The target is the DUF3990 domain-containing protein from Candidatus Parcubacteria bacterium, and the binder is an antibody Fv.

Target sequence: MTYLYHGSTTQNLKILEPRKRHTPYGEMNASIYATPSPAFAAAHSFPWTTDEGVELNVHGDHIVLTLPIGMKVRLQVPVSIYKVEDTGFVPTVKEITGYTWHTEQPVEIIEEIKYLSVEEAIVRSGGEVKYI

Starting design: VH: EVQLVQSGAEVKKPGESLKISCKGSGYNFSKSYLGWVRQMPGEGLEWLGIIDIADSDTKYSPSFQGQVTISVDKSINTAYLHWSSLKASDTAMYFCARYKTPYEGLIVVSLGFDPWGQGTLVTVSS VL: EIQMTQSPSTLSASVGDRVTITCRASQSISNDLAWYQQKPGKAPKLLIYKASTLQSGVPSRFSASGSGTEFTLTISGLQPDDFATYYCQQYYSVFTAFGQGTKVEIK

Backbone model:
């Protein structure tokens, strides 16, 4: 694969910079995270937890984000999907195999794809949003 | 509702083994992180270690490495804290607590503990 | 090893008072700090995470601020239910640590 994607509500970036993250399992240096799936990137462009009733199901190349109808408003924010080359990225061990990759080096953005909402970004990228 | 329910109070003698339990319900236990915290009588909170439930990977506080074992049985949504040989200085309240772990940009991050179990009082005396 | 120091150790106050509890870290922990309330014989309860974000269901009289090495928890208009011991926790490191606690007592 030659391209990876990073979703963010921060728009107009020209370069992605590594950020230090403090995870429960304690093994990540300052990194940039990206995925071969633009829909998966879009689904992770806003924070959520399973306690909120959010589920992300991955079936091959298709992703389905399922969430309570009351959370629909949280998907109505502008978002960008940033396209980068996969050079220097390695799989992130504790995350879904093949879907989360990381690098410790700054990465130039090849393309920024802007969407009016996270929901639009998911659907336009080939994913599905279901409300329950 | 999200709950952690711990096993009942224990009264033991030095040298005995003990395994106390923490059962999770109301959430995806298998895709979570659990910590154990000790509180000695009249004292503060001390973190003992973490278990990544998904792969049973553990990490211990340097102060407690080799003194306790954290384990899990995913088939019954239960984590354990185990001593092979208790000491009087092990007398304390022991809490399990779930890591609050939202996703943030394709990675899970830690935001402290929520919820906590009700605690298990362990008394070790001659 | 990141050490957390709380002050004061004990605080006497009356219902309606504004009380402030301070937590200091031995090195910068950014905003990776939580506050807990614990009553005798009970488990701690999460009040604040990310240094200033109120946990769902926590009364708005609780607030907190800080980043780096110095953090505060404030209770505006102390209620009878608020007499308890309060702990800060850094979760910046996998080797997480708690402050020694601040007991808030009725005057």
């Amino acid at each position: 694969m030659t391209y990876l994607y990073h979703g963010s509500t921060t728009q107009n970036l020209k370069i992605l910079e590594p950020r230090k993250r403090h995870t429960p399992y304690g093994e990540m240096n300052a990194s940039i995270y990206a995925t071969p799936s633009p829909a998966f990137a879009a689904a992770h462009s806003f924070p959520w937890t399973t306690d909120e009733g959010v589920e992300l199901n991955v079936h091959g190349d298709h992703i389905v984000l399922t969430l309570p109808i009351g959370m629909k408003v949280r998907l109505q924010v502008p978002v960008s999907i940033y396209k980068v080359e996969d050079t220097g990225f390695v799989p992130t061990v504790k995350e879904i195999t093949g879907y989360t990759w990381h690098t410790e080096q700054p990465v130039e953005i090849i393309e920024e794809i802007k969407y009016l909402s996270v929901e639009e970004a998911i659907v336009r990228s080939g994913g599905e949003v279901k409300y329950i | 509702e999200v709950q952690l329910v711990q096993s009942g109070a224990e009264v033991k003698k030095p040298g005995e083994s003990l395994k106390i339990s923490c059962k999770g319900s109301g959430y995806n236990f298998s895709k979570s992180y659990l910590g154990w915290v000790r509180q000695m009588p009249g004292e503060g909170l001390e973190w003992l270690g973490i278990i990544d439930i998904a792969d049973s990977d553990t990490k211990y506080s340097p102060s407690f490495q080799g003194q306790v074992t954290i384990s899990v049985d995913k088939s019954i949504n239960t984590a354990y804290l185990h001593w092979s040989s208790l000491k009087a200085s092990d007398t304390a309240m022991y809490f399990c607590a779930r890591y609050k772990t939202p996703y943030e940009g394709l990675i899970v991050v830690s935001l402290g503990f929520d919820p906590w179990g009700q605690g298990t009082l362990v008394t070790v005396s001659s | 090893e990141i050490q957390m120091t709380q002050s004061p150790s004990t605080l006497s106050a009356s219902v309606g008072d504004r009380v402030t509890i301070t937590c200091r870290a031995s090195q910068s922990i950014s905003n990776d700090l939580a506050w807990y309330q614990q009553k005798p014989g009970k488990a701690p309860k999460l009040l604040i995470y990310k240094a200033s974000t109120l946990q769902s269901g926590v009364p708005s009289r609780f607030s907190a601020s800080g980043s780096g090495t110095e953090f505060t928890l404030t209770i505006s208009g102390l209620q009878p239910d608020d007499f308890a011991t309060y702990y800060c926790q850094q979760y910046y490191s996998v080797f997480t640590a708690f402050g020694q606690g601040t007991k808030v007592e009725i005057k």

Structures and outcomes alike are computed, not measured: the effects described here are likely, but remain unverified predictions from a structural model. H: and L: mark the antibody's heavy and light chains, each numbered sequentially; residues without a prefix belong to the target.

## Mutant 1: H:p.Tyr103Val/H:p.Ser110Asn

Both substitutions fall in the third heavy-chain loop, CDR-H3. H:Tyr103 lies against His44 and Trp48 and pairs backbone to backbone with Trp48. H:Ser110 makes a similar backbone pairing with His22 and touches Pro24.

This mutant comes out behind the starting design in the prediction, so the start remains the current lead. The model does not place the new side chains reliably. Valine lacks tyrosine's aromatic ring, which may cost contact with His44 and Trp48, but the role of H:Asn110 cannot be separated.

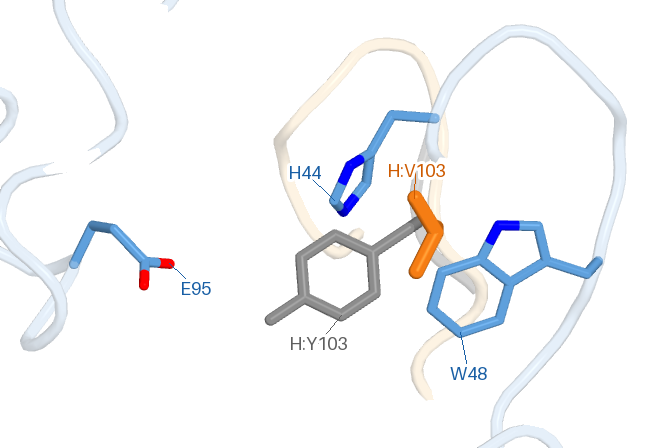
Close-up of H:p.Tyr103Val, with the old side chain in gray, the new one in orange and target residues His44, Trp48 and Glu95 in blue. Only one of the repeated predictions is pictured each time, with dashes for its possible hydrogen bonds; the discussion ignores those that don't recur across predictions.

## Mutant 2: H:p.Asp55Gly/H:p.Glu104Gln

H:Asp55, in CDR-H2, forms a salt bridge with Lys94. H:Glu104, in CDR-H3, has only slight contact with Arg21.

The pair is predicted to be strongly damaging, and the current lead is kept. No trustworthy placement of the new residues is available. Both substitutions remove a negative charge near a basic target residue, a likely contributor to the loss, though the mutant does not show which matters more.

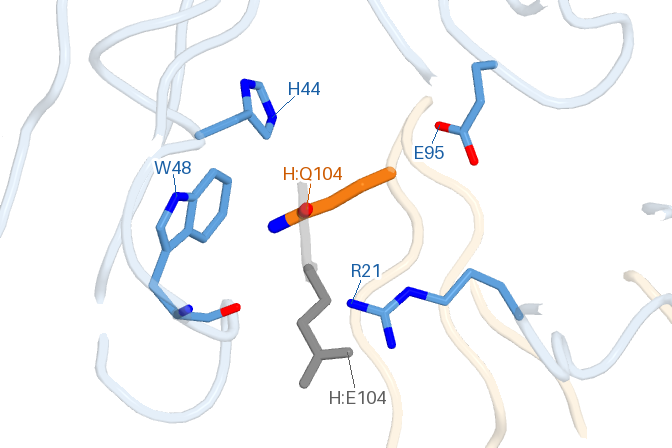
Close-up of H:p.Glu104Gln, laid onto the earlier design's pose, near target residues Arg21, His44, Trp48 and Glu95.

## Mutant 3: H:p.Val109Ser/H:p.Ser110Thr

These neighbors sit in CDR-H3. H:Val109 grazes Arg21, His22, Thr23 and Pro24, while H:Ser110 pairs with the His22 backbone and rests on Pro24.

Predicted affinity falls, and the current lead does not change. The new contacts cannot be read with confidence. Serine is smaller and more polar than valine, so some nonpolar contact may be lost; whether the extra methyl group of H:Thr110 also hurts is unresolved.

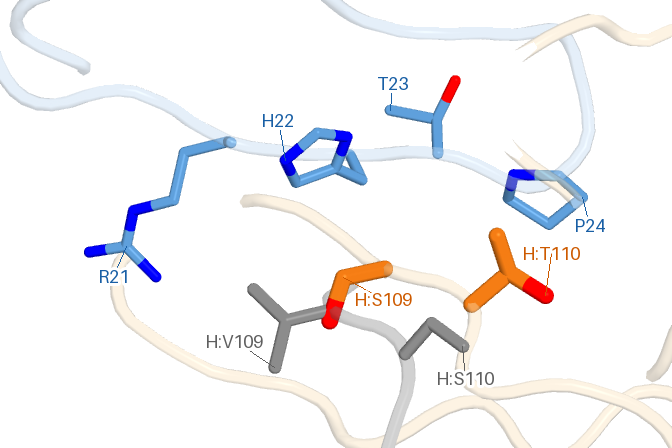
Close-up of H:p.Ser110Thr and H:p.Val109Ser beside target residues Arg21, His22, Thr23 and Pro24.

## Mutant 4: H:p.Asp52Glu/H:p.Asp55Glu/H:p.Ser110Asn

H:Asp52 and H:Asp55 both form salt bridges with Lys94 from CDR-H2. H:Ser110 holds its backbone pairing with His22 and its contact with Pro24.

The triple mutant underperforms in silico and is set aside. Its interface is not modelled clearly enough to say which contacts survive. Glutamate keeps the negative charge but is longer than aspartate, so charge alone may not be enough here. H:Asn110 is a further possible cause.

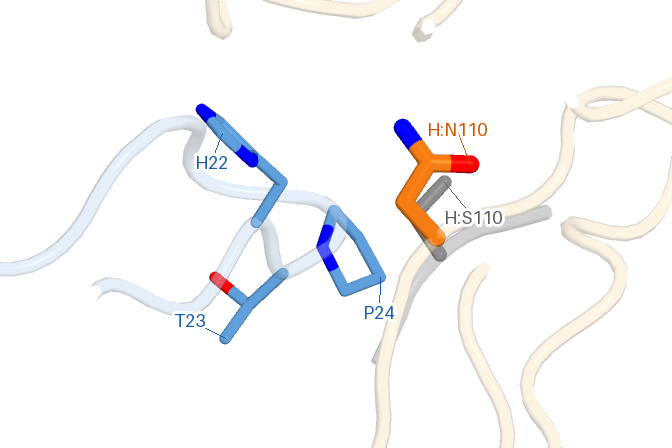
Close-up of H:p.Ser110Asn near target residues His22, Thr23 and Pro24.

## Mutant 5: H:p.Leu106Asn/H:p.Ile107Ala

H:Leu106 reaches a patch formed by Tyr33, Ala34, Thr35, Phe40 and His44. Next to it in CDR-H3, H:Ile107 covers Arg21, Thr23 and Tyr33.

This mutant is predicted to destabilize the complex, leaving the starting design as the current lead. The replacement contacts are uncertain. A polar asparagine and a small alanine both offer less nonpolar surface than the residues they replace, which probably suits this patch poorly.

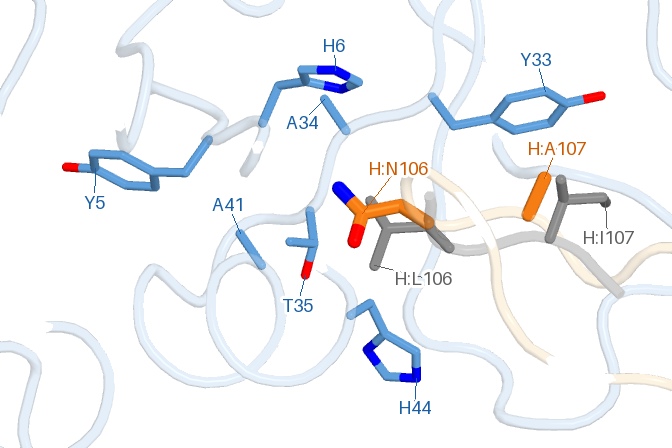
Close-up of H:p.Leu106Asn and H:p.Ile107Ala near target residues Tyr5, His6, Tyr33, Ala34, Thr35, Ala41 and His44.

## Mutant 6: H:p.Pro102Glu/H:p.Gly105Gln/H:p.Ser110Asn

All three substitutions are in CDR-H3. H:Pro102 lightly meets Trp48 and Thr49, H:Gly105 has marginal contact with Tyr33 and His44, and H:Ser110 pairs with His22 and touches Pro24.

The mutant outperforms the current lead in silico by a large margin, and all three substitutions are carried forward. H:Glu102 now lies against Pro47 and Thr49. H:Gln105 touches His6, hydrogen-bonds to Ser8, Arg19 and Arg21, and pairs through its backbone with His44. H:Asn110 retains both contacts of the old serine. The polar side chain of H:Gln105 plausibly helps, since glycine has none to offer, but the gain belongs to the combination.

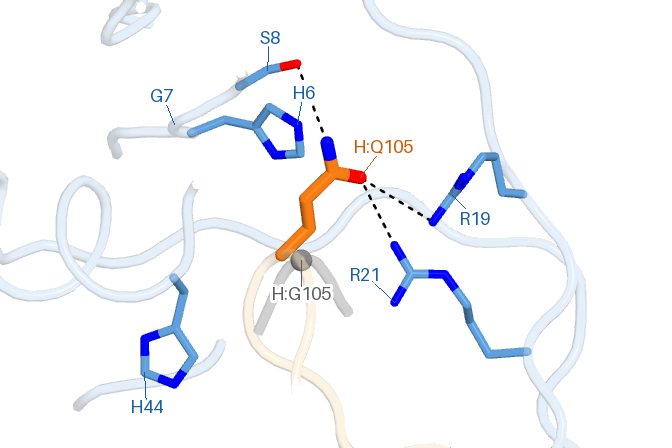
Close-up of H:p.Gly105Gln among target residues His6, Gly7, Ser8, Arg19, Arg21 and His44.

## Mutant 7: H:p.Tyr103Val/L:p.Asp32Ser

In the current lead, H:Tyr103 contacts Trp48 and pairs with its backbone. L:Asp32, in CDR-L1, only brushes His22.

The mutant comes out ahead in the prediction, and both substitutions join the current lead. H:Val103 keeps the contact and the backbone pairing with Trp48, and L:Ser32 still brushes His22. Elsewhere, H:Asp52 and H:Asp57 gain contacts with Tyr25. The tyrosine ring therefore appears dispensable in this context, although the contacts do not explain the gain or isolate either substitution.

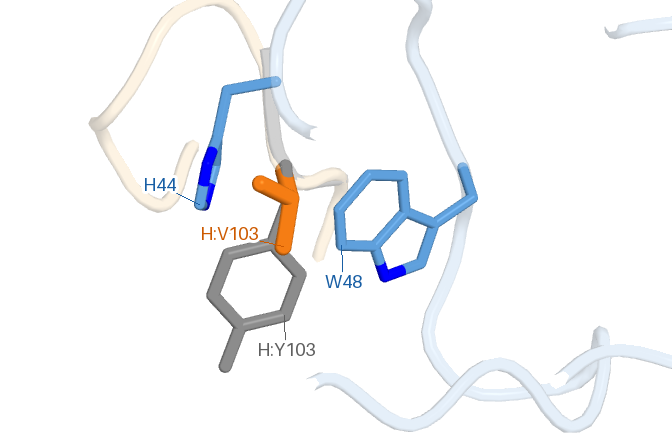
Close-up of H:p.Tyr103Val beside target residues His44 and Trp48.

## Mutant 8: H:p.Tyr33Leu/H:p.Asp55Tyr

H:Tyr33, in CDR-H1, covers Pro24 and Tyr25. H:Asp55 bridges to Lys94.

Predicted affinity falls, so neither substitution is retained. H:Leu33 still reaches Pro24 and Tyr25, but H:Tyr55 merely lies against Lys94 where a salt bridge had been. Losing that charge pairing is a reasonable explanation, with the loss of the aromatic ring at H:33 as a possible second factor.

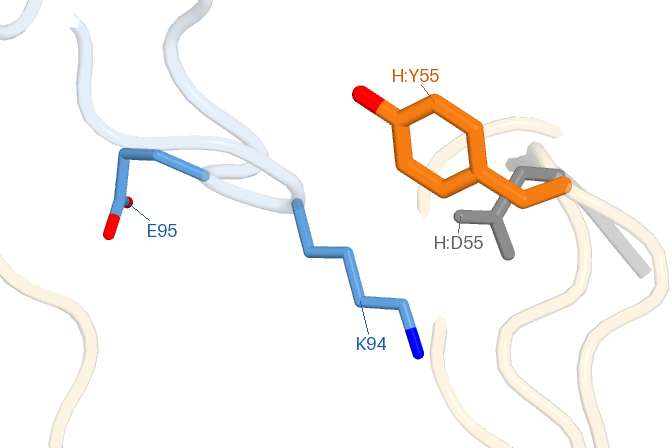
Close-up of H:p.Asp55Tyr near target residues Lys94 and Glu95.

## Mutant 9: H:p.Ile50Met/L:p.Tyr91Ser

H:Ile50, in CDR-H2, contacts Pro24 and Tyr25. L:Tyr91, in CDR-L3, has no lasting contact with the target.

This pair is predicted to be advantageous and becomes part of the current lead. H:Met50 holds the same two residues, and L:Ser91 just meets His22. New hydrogen bonds link H:Thr101 to Thr50 and L:Ser93 to Glu27, while H:Asp52 and H:Asp57 lose contacts with Tyr25. Methionine preserves the nonpolar character of position 50, but the source of the improvement is not isolated.

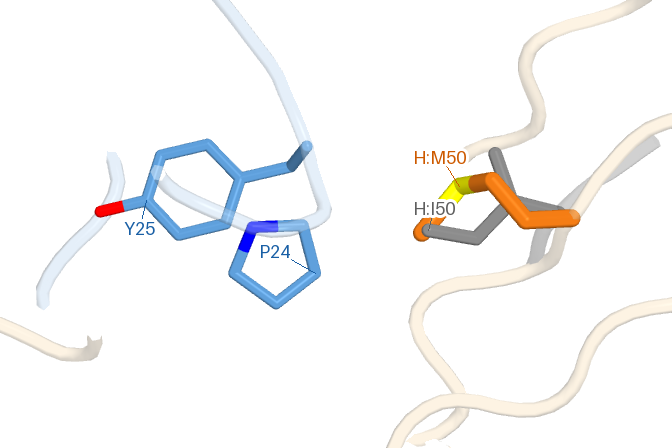
Close-up of H:p.Ile50Met against target residues Pro24 and Tyr25.

## Mutant 10: H:p.Asn28Asp/H:p.Asn110Ile

H:Asn28, in CDR-H1, has no steady target contact. H:Asn110 pairs with the His22 backbone and touches Pro24.

The model predicts a large loss, and the current lead stands. H:Ile110 keeps the backbone pairing and adds contact with Thr23, yet H:Tyr33, H:Met50 and H:Tyr99 each lose a contact with Pro24 or Tyr25. Isoleucine's nonpolar side chain may fit less well here than asparagine's polar one; H:Asp28 still touches nothing, and its share is unknown.

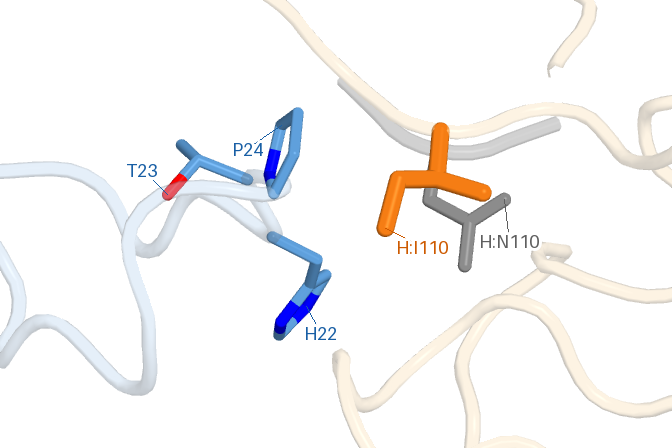
Close-up of H:p.Asn110Ile near target residues His22, Thr23 and Pro24.

## Mutant 11: H:p.Tyr99Leu/L:p.Ser32Phe/L:p.Ser91Asn

H:Tyr99 lies on Pro24 from CDR-H3, while L:Ser32 and L:Ser91 each have only slight contact with His22.

The triple mutant falls far behind in the prediction and is not adopted. H:Leu99 remains on Pro24 and L:Phe32 covers His22 more fully, but L:Asn91 loses its contact. The hydrogen bonds from H:Thr101 to Thr50 and L:Ser93 to Glu27 disappear, as does the H:Asn110 pairing with His22. Bulky L:Phe32 may disturb this neighborhood, though three simultaneous changes prevent a firm assignment.

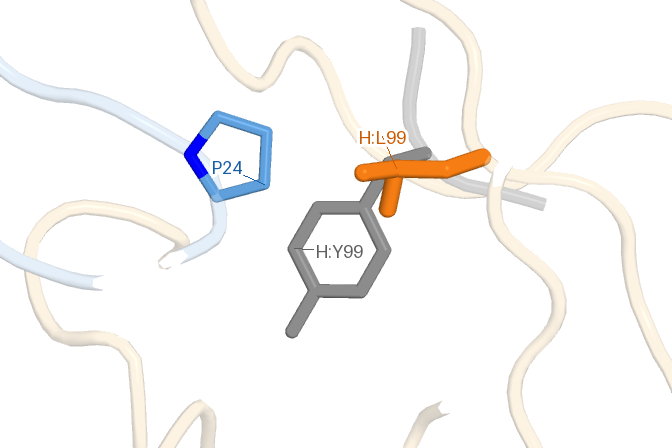
Close-up of H:p.Tyr99Leu against target residue Pro24.

## Mutant 12: H:p.Asp52Asn/L:p.Tyr49Phe/L:p.Ser91Asn

H:Asp52 forms a salt bridge with Lys94. The framework residue L:Tyr49 skims Thr49, and L:Ser91 skims His22.

The mutant is predicted to destabilize the complex, and the current lead is unchanged. H:Asn52 hydrogen-bonds to Tyr25 instead of bridging to Lys94; L:Phe49 loses its slight contact, while L:Asn91 keeps its own. Neutral asparagine cannot replace aspartate's charge, a likely part of the loss.

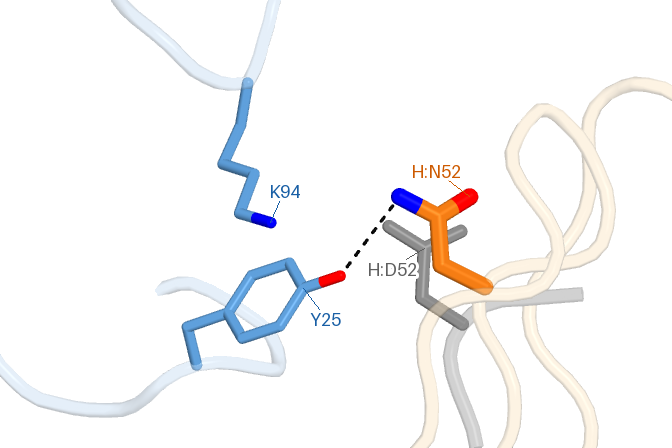
Close-up of H:p.Asp52Asn near target residues Tyr25 and Lys94.

## Mutant 13: H:p.Tyr33Leu/H:p.Lys59Glu

H:Tyr33 contacts Pro24 and Tyr25. The side chain of H:Lys59, in CDR-H2, hydrogen-bonds to the backbone of Tyr25.

Predicted affinity drops sharply, and both substitutions are dropped. H:Leu33 retains its two contacts, but H:Glu59 has no steady one, and H:Met50 loses Pro24. The lost hydrogen bond at H:59 offers a plausible reason; the missing ring at H:33 may add to it.

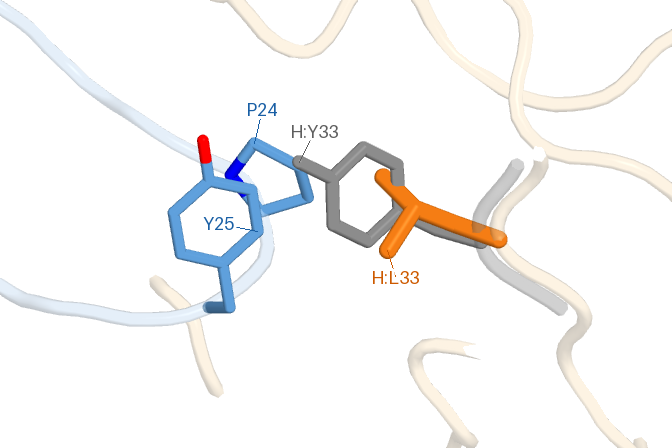
Close-up of H:p.Tyr33Leu against target residues Pro24 and Tyr25.

## Mutant 14: H:p.Leu106Val/H:p.Asp114Glu/L:p.Ser32Asn

H:Leu106 fills the patch of Tyr33, Ala34, Thr35, Phe40 and His44. H:Asp114 sits near the like-charged Asp51, and L:Ser32 brushes His22.

This combination is predicted to be severely damaging, so the current lead survives intact. H:Val106 loses Ala34 and Thr35 but gains Thr100; H:Glu114 leaves the like charges close together, and L:Asn32 lies more fully on His22. Valine is shorter than leucine and may fill the patch less well, though its companions could also contribute.

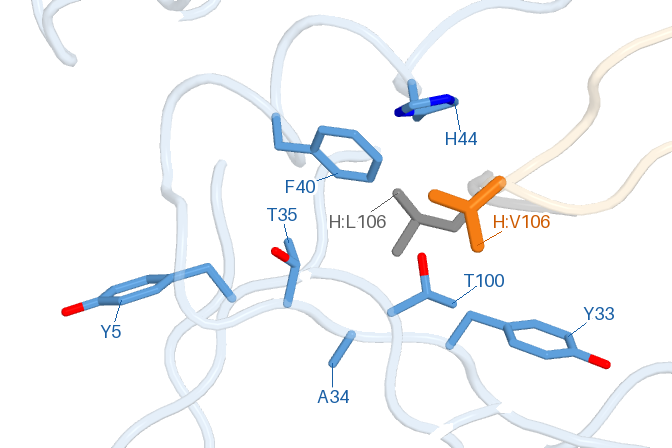
Close-up of H:p.Leu106Val among target residues Tyr5, Tyr33, Ala34, Thr35, Phe40, His44 and Thr100.

## What this target favors

The best design overall is the lead from mutant 9, predicted to be far better than the start. It combines H:p.Ile50Met, H:p.Pro102Glu, H:p.Tyr103Val, H:p.Gly105Gln, H:p.Ser110Asn, L:p.Asp32Ser and L:p.Tyr91Ser.

Final design: VH: EVQLVQSGAEVKKPGESLKISCKGSGYNFSKSYLGWVRQMPGEGLEWLGMIDIADSDTKYSPSFQGQVTISVDKSINTAYLHWSSLKASDTAMYFCARYKTEVEQLIVVNLGFDPWGQGTLVTVSS VL: EIQMTQSPSTLSASVGDRVTITCRASQSISNSLAWYQQKPGKAPKLLIYKASTLQSGVPSRFSASGSGTEFTLTISGLQPDDFATYYCQQSYSVFTAFGQGTKVEIK

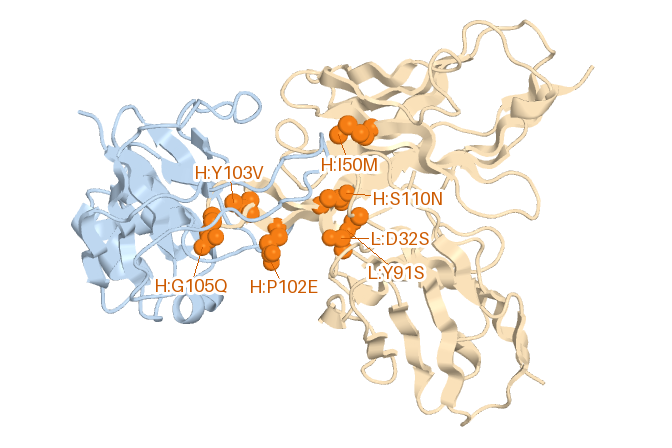
The whole final complex, with the target in pale blue, the binder in pale orange and the side chains that differ from the start as orange spheres.

The predictions favor a heavy-chain-led interface. Near Lys94, keep aspartate at H:52 and H:55: every replacement tried there, including glutamate, belongs to a losing mutant. H:Asp57 makes the same salt bridge but is untested. Around Pro24 and Tyr25, tyrosine at H:33 and H:99 and a nonpolar residue at H:50 look suitable, as does lysine at H:59. Leucine at H:33 keeps its contacts yet loses in both pairings.

At the patch around Tyr33 and Phe40, favor leucine at H:106; both asparagine and the smaller valine appear in losing combinations. Next to it, a polar side chain that can hydrogen-bond, such as glutamine at H:105, suits Ser8, Arg19 and Arg21. Valine at H:103 works in the improved lead, despite losing in the first mutant.

Near His22, asparagine at H:110 is compatible with the best design, while isoleucine and threonine occur only in losing mutants. Small serines at L:32 and L:91 are the safer choice over the larger replacements tried. Because every mutant combines substitutions, these are preferences to test singly, not settled rules.